# Reading the interface between a minibinder and an MmcQ/YjbR protein

Our target is an MmcQ/YjbR family DNA-binding protein from Bacillota, possibly just one domain of it, and our binder is a 79-residue minibinder.

The target sequence: MLRHRHNRKWFAVVMEVPRCKLHLEGEGTVDVLNLKCEPLMIGPLRHEPGVLPAYHMNKEHWITILLDSPFPPETIRSLLDLSFDLTR

The starting binder: QSLAENERELRRLLRRLSKYPEIAAIFRDVLERLIRAGEVVIEPLGAGAPDEDAPPDLPKDPSIRPRFVIRPADPAASQ

Predicted starting complex, target first:
Amino acid sequence: MLRHRHNRKWFAVVMEVPRCKLHLEGEGTVDVLNLKCEPLMIGPLRHEPGVLPAYHMNKEHWITILLDSPFPPETIRSLLDLSFDLTR
Amino acid sequence: QSLAENERELRRLLRRLSKYPEIAAIFRDVLERLIRAGEVVIEPLGAGAPDEDAPPDLPKDPSIRPRFVIRPADPAASQ
């Protein structure tokens, strides 16, 4: 059973990460958004352009989205809403 | 965290996202409503460094820039 530590849960994290930390080519940093997801969604989402394995977060429950990518903004809205619902 | 503090952090977050205008609009739509309803908190990570919202384990890497953490508000605090 999970403790209260999970109930103070973040559901969205915005950060700037060096490309090398994400195994991306090139110099500099990228802007990323980490969101919590249902474990069953993670596999399919990882096939979408701009979605990476979770950076700095549990890879079984989170994904990382590159904000400078073709990933659809309206899908981000849906994922943001879902992440909030998962952490209530 | 007070409503005024949440609104200030939202403005900072939207400024950070301003180069992605469609994403910034989504964050504004979603978070303005949730903040006004008392359902979320936007936090700068790392209370020790102003304007540096990094998790505690990131001070070693100065190339990592501010993070914003968004979490549900405590239910009792919204009353």

Every structure and binding effect here comes from computation, and none has been measured.

## The site

The binder's second strand pairs with a target strand, with backbone hydrogen bonds from Phe68 and Ile70 to the target's Val14, Phe11 and Ala12. Binder helix 2 covers a largely nonpolar surface that includes the target's Leu67, Pro73, Ile76, Leu80 and Phe84. The binder's Arg16, Lys19 and Tyr20 gather around target Asp31, while a long binder loop passes target Trp10 and His56.

We compare each trial with the best design so far, which we call the reference. Substitutions carry forward only when they improve on it.

## Helix 2 and the paired strand

We begin with L34R, which is predicted to be affinity-neutral. The binder's Leu34, in helix 2, rests against target Phe84. Arginine keeps that contact and adds a salt bridge to target Asp81, but it also brings its positive charge near target Arg88. Attraction and repulsion may roughly cancel, and the starting design remains our reference.

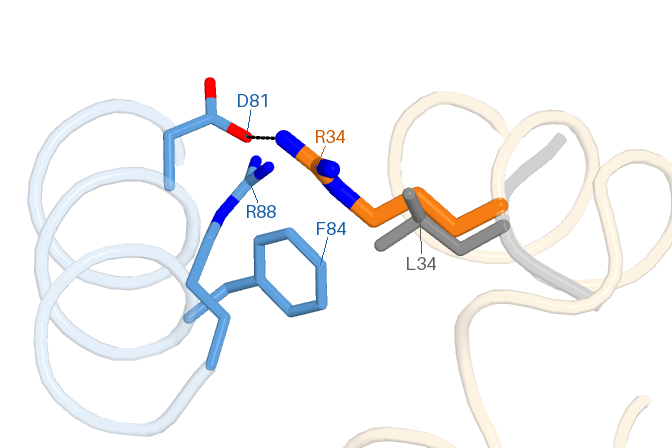
L34R beside target Asp81, Phe84 and Arg88, with the old side chain in gray, the new one in orange and target residues in blue. The close-ups each come from a single predicted structure, whose polar contacts are dashed; the text follows the consensus of the predictions, so the two can differ.

Now take I26L and L34F, both in helix 2. Per the model, the pair probably lowers affinity for the target. Leu26 keeps isoleucine's contacts with target Pro73 and Arg77 and adds Ile76, while Phe34 still meets target Phe84. Nearby, the binder's Ile23 trades target Leu67 and Ile76 for Pro73. The helix may sit less well, though we cannot tell which substitution is responsible. We keep neither.

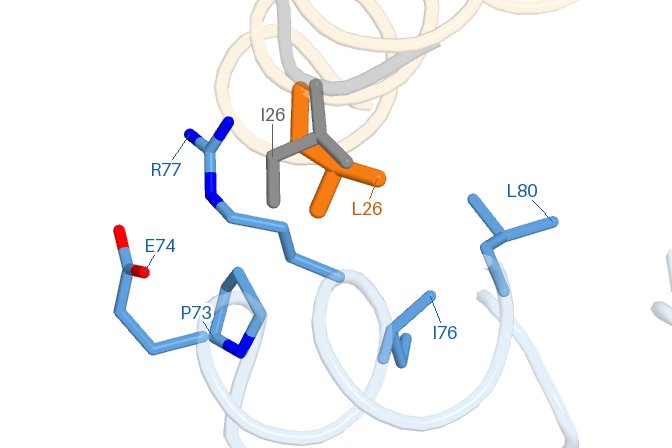
I26L among target Pro73, Glu74, Ile76, Arg77 and Leu80.

Carrying V69T, the modelled complex appears as stable as the reference. The binder's Val69, on strand 2, touches target Trp10 and Val13, and so does threonine. Both side chains branch at the beta carbon and suit a strand, so shape may be enough here. The binder's Asp53 also picks up target Asn58 and Trp62, without evident benefit. Valine stays.

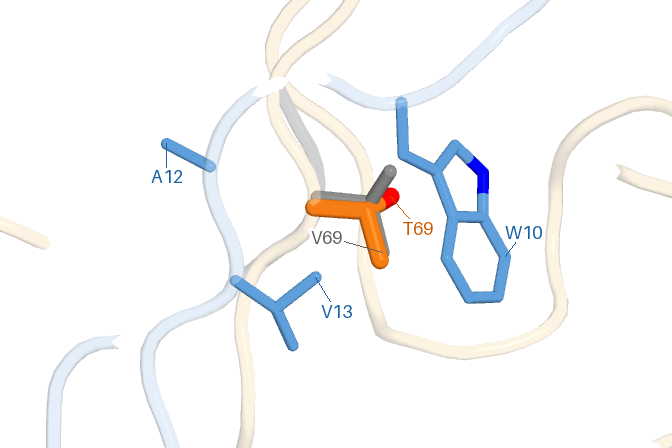
V69T next to target Trp10, Ala12 and Val13.

## The loops and their neighbors

With P55S, the complex seems more tightly bound in the prediction. Pro55, in the binder's long loop, simply leans on target His56. Serine keeps that contact and hydrogen-bonds to the histidine through both backbone and side chain. Unlike proline, it has a backbone NH to donate and lets the chain turn more freely.

The binder's Asp53 also forms hydrogen bonds to target Asn58 and His61, although its Asp61 loses a salt bridge to target Lys21. A better-seated loop is a plausible explanation, and this design becomes the reference.

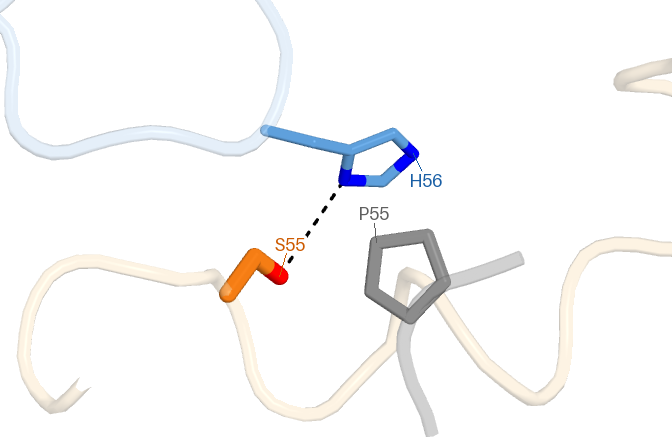
P55S at target His56, with the old binder laid onto the new pose.

For D74L, the computed verdict is affinity-neutral. Asp74, in the binder's tail just beyond strand 2, only grazes target Asn7. Leucine makes fuller contact, and the binder's Pro72 gains target Phe84. A polar loop residue probably offers leucine little reward, and we leave this substitution behind.

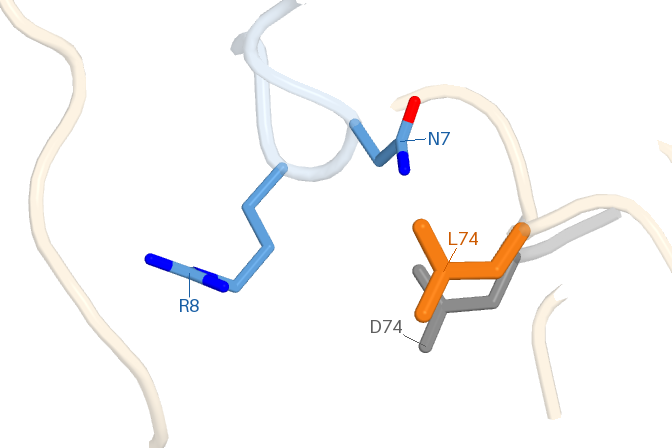
D74L near target Asn7 and Arg8.

D57A, the model suggests, does not alter affinity. In the binder's long loop, aspartate and alanine alike make only glancing contact with target His56. The side-chain hydrogen bond from binder Ser55 to that histidine disappears at no apparent cost, hinting that serine's value lies more in its backbone. The reference stands.

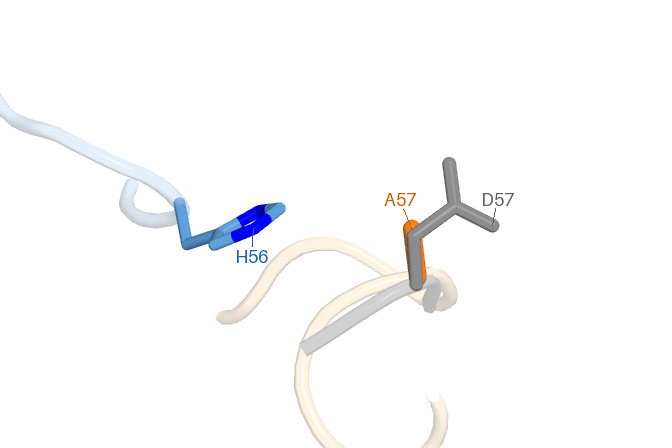
D57A beside target His56.

Carrying Y20Q and D53N, the predicted complex appears far less stable than the reference. Tyr20, between the binder's helices, hydrogen-bonds to target Asp31 and lies against Asp31, Leu67 and Asp68. Glutamine offers only a hydrogen bond to Asp68. Binder Lys19 also loses its salt bridge to Asp31, and binder Phe27 and Val30 part from target Leu80.

In the long loop, Asn53 still holds target Asn58 and touches Trp62, but lacks aspartate's salt bridge to target Lys36 and its hydrogen bonds to His61 and Trp62. Losing the ring or the charge could each matter, and this trial cannot separate them. We discard both substitutions.

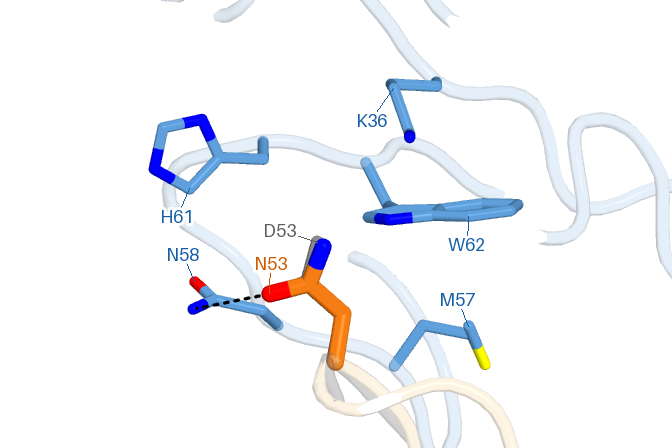
D53N with target Lys36, Met57, Asn58, His61 and Trp62.

With L34R and P50V together, the modelled complex seems more tightly bound. Arg34 touches target Phe84 as leucine does, this time without a salt bridge. In the long loop, Val50 takes over proline's contact with target Trp10. Binder Glu39 loses target Phe84, and binder Asp53 loses its salt bridge to target Lys36, so the contacts do not explain the gain.

Since L34R alone is neutral on the starting design, we might suspect the valine, but it is never tried by itself. Both substitutions enter the reference.

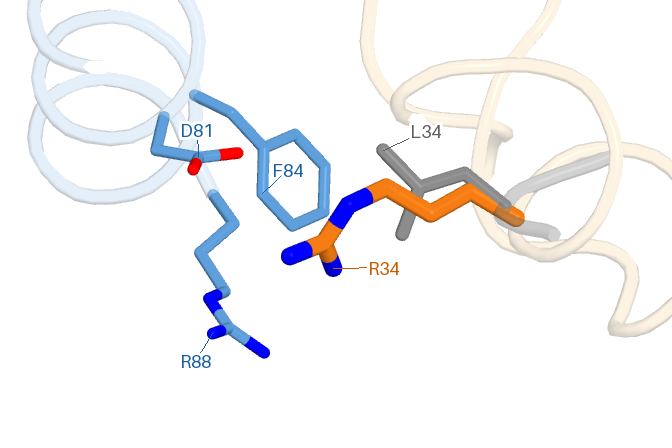
L34R with target Asp81, Phe84 and Arg88.

## Around the target's Trp10 and His56

The pair L58N and P72M is computed to be affinity-neutral. The binder's Leu58, in the long loop, touches target Trp10 and His56, whereas asparagine finds no lasting partner. At the end of strand 2, Met72 keeps proline's contacts with target Phe11, Phe84, Thr87 and Arg88, and its backbone hydrogen-bonds to that of target Lys9. Extended strand pairing may offset a looser loop, or both effects may be small. Neither substitution is kept.

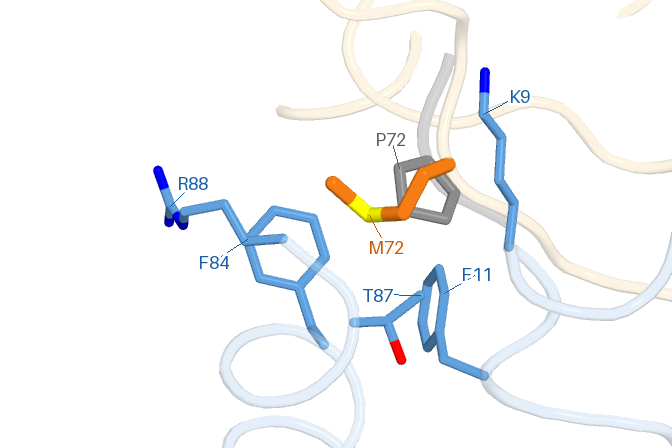
P72M among target Lys9, Phe11, Phe84, Thr87 and Arg88.

Per the model, L58F probably leaves affinity unchanged. The larger ring keeps target Trp10 and His56 and also reaches Val13, Met15 and Met57, a patch that should suit a nonpolar group. Meanwhile, binder Pro66 loses a backbone hydrogen bond to target Glu16. Broader contact does not guarantee a better design, and we stay with leucine.

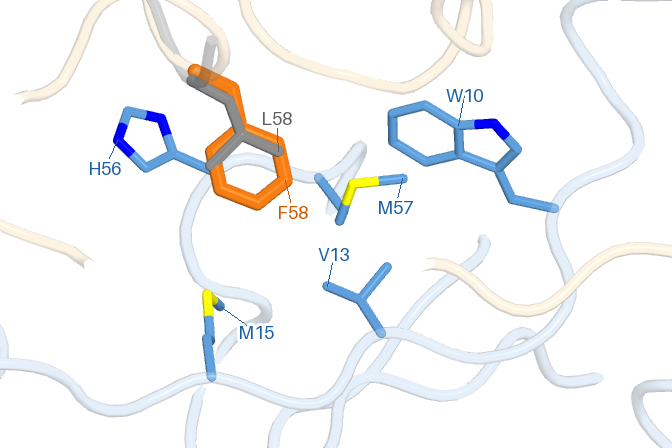
L58F against target Trp10, Val13, Met15, His56 and Met57.

Carrying D57R, the complex appears less stable than the reference in the model. Arginine, like aspartate, scarcely reaches target His56. The differences lie elsewhere: binder Leu13 and Phe27 lose target Val14, and binder Leu45 loses Trp10, while the loop gains some contacts near Met15 and Met57. Since alanine is tolerated here, arginine's bulk or positive charge may be disturbing the fit indirectly. Asp57 stays.

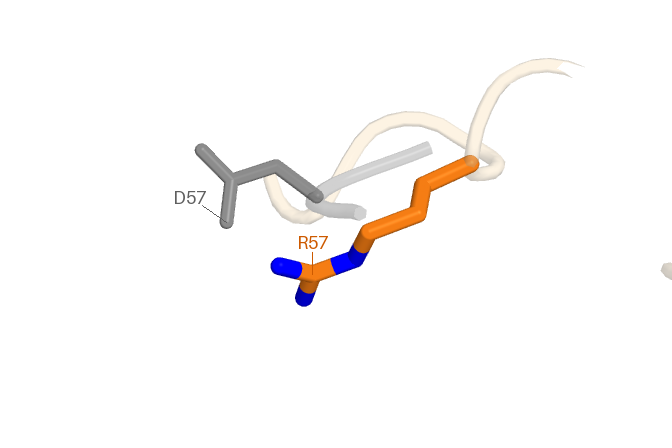
D57R, with the old binder laid onto the new pose and no target residue close enough to draw.

## From helix 2 back to strand 2 and the loop

With E22M, the predicted complex seems just as tightly bound. Position 22, at the start of binder helix 2, touches target Pro73 as either glutamate or methionine. The contact probably needs only the carbon stretch that the two share, and the reference is unchanged.

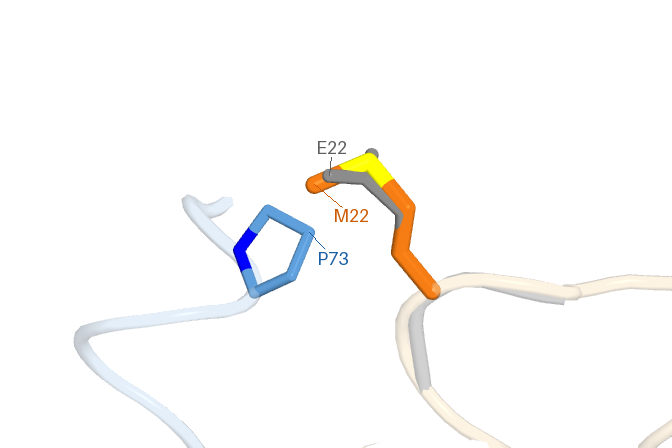
E22M beside target Pro73.

For I26T with A49M, the prediction is affinity-neutral. In helix 2, the smaller Thr26 keeps target Arg77 and exchanges Pro73 for Ile76, which binder Ile23 gives up. In the long loop, Ala49 only brushes target Trp10, while methionine reaches target Arg8. These may be minor exchanges or compensating ones, and we carry neither forward.

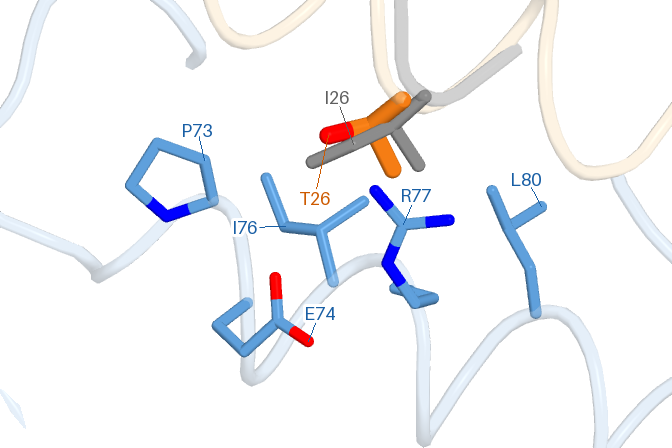
I26T among target Pro73, Glu74, Ile76, Arg77 and Leu80.

According to the model, I70K probably lowers affinity by a wide margin. Ile70, on binder strand 2, nestles against target Phe11 and Ala12 and pairs with their backbone. Lysine holds no stable target contact, and the whole pose shifts. Binder Arg16 loses its salt bridge to target Glu16, binder Leu45 and Val50 leave Trp10, and new contacts form near the target's N-terminus.

The likely reason is that a charged side chain cannot settle into this nonpolar spot, so the backbone pairing there fails too. We keep isoleucine.

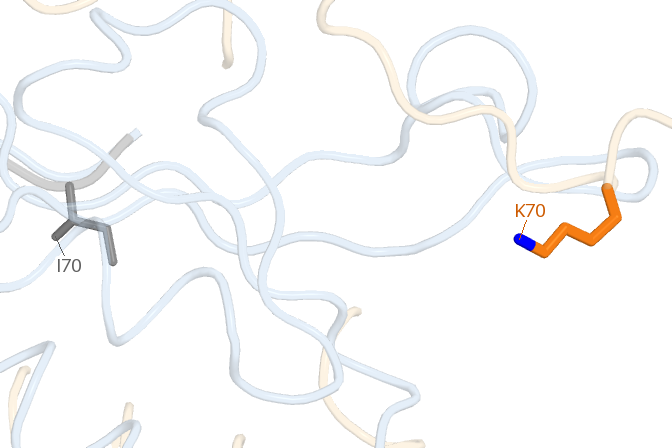
I70K, with the old binder laid onto the new pose and no target residue near enough to show.

Carrying P66G, the modelled complex appears more stable than the reference. Pro66, in the loop leading into binder strand 2, makes a backbone hydrogen bond with target Glu16. Glycine only skims target Val14, Met15 and Glu16, so direct contacts do not account for the result. Its flexibility may relieve strain where the loop joins the strand. This becomes the reference.

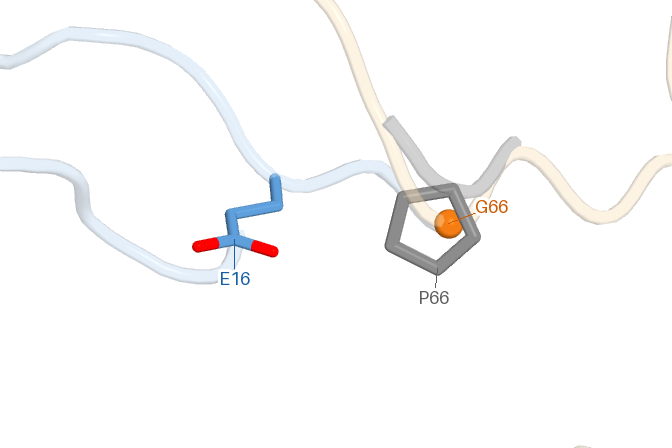
P66G near target Glu16.

With L58E, the complex is expected to be more loosely bound. Glutamate keeps leucine's contact with target His56 but loses Trp10, and binder Asp61 loses a hydrogen bond to that histidine. Asparagine also gives up Trp10 without a net penalty, albeit alongside P72M, so the lost contact may not be the whole story. A negative charge may sit poorly beside this nonpolar patch, in an already acidic binder loop. Leu58 stays.

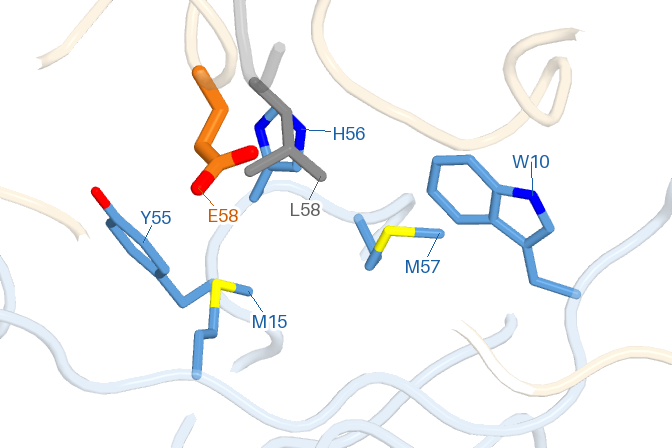
L58E with target Trp10, Met15, Tyr55, His56 and Met57.

## What the target asks for

The best design overall carries L34R, P50V, P55S and P66G. It is predicted to bind far better than the start, and its modelled interface is a confident one, in which binder Arg34 does form the salt bridge to target Asp81.

Its sequence: QSLAENERELRRLLRRLSKYPEIAAIFRDVLERRIRAGEVVIEPLGAGAVDEDASPDLPKDPSIRGRFVIRPADPAASQ

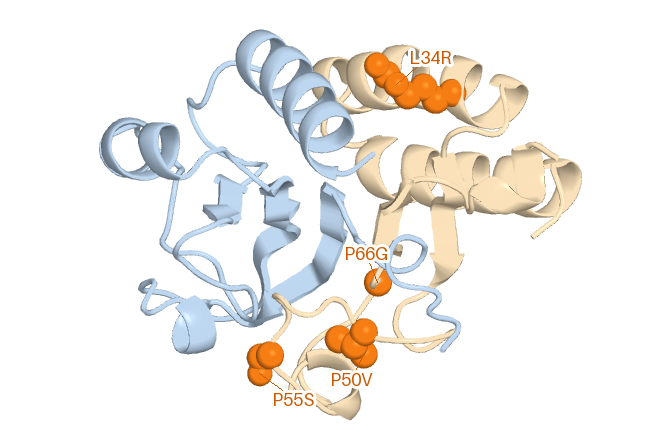
The whole final complex, with the target in pale blue, the binder in pale orange and the side chains that differ from the start as orange spheres.

The predictions favor an intact strand pairing through binder positions 68 and 70, with a nonpolar side chain such as isoleucine at 70 against target Phe11 and Ala12. They favor keeping Tyr20 and Asp53, judged only as a pair, to engage the target around Asp31 and around Asn58, His61 and Trp62. The favored designs also retain Ile23 and Phe27 on the target's nonpolar surface, and Arg16 and Lys19 at Asp31, although none of these is varied.

In the long loop, the predictions prefer serine at 55, whose backbone can bond to target His56, and flexible glycine at 66. Valine at 50, against target Trp10, is favored in combination with arginine at 34, between target Asp81 and Phe84. Position 58 accepts leucine or phenylalanine, and positions 22, 69 and 74 show some latitude.

Above all, the predictions disfavor lysine at 70 and the combination of Y20Q with D53N. They also count against glutamate at 58, arginine at 57, and I26L together with L34F.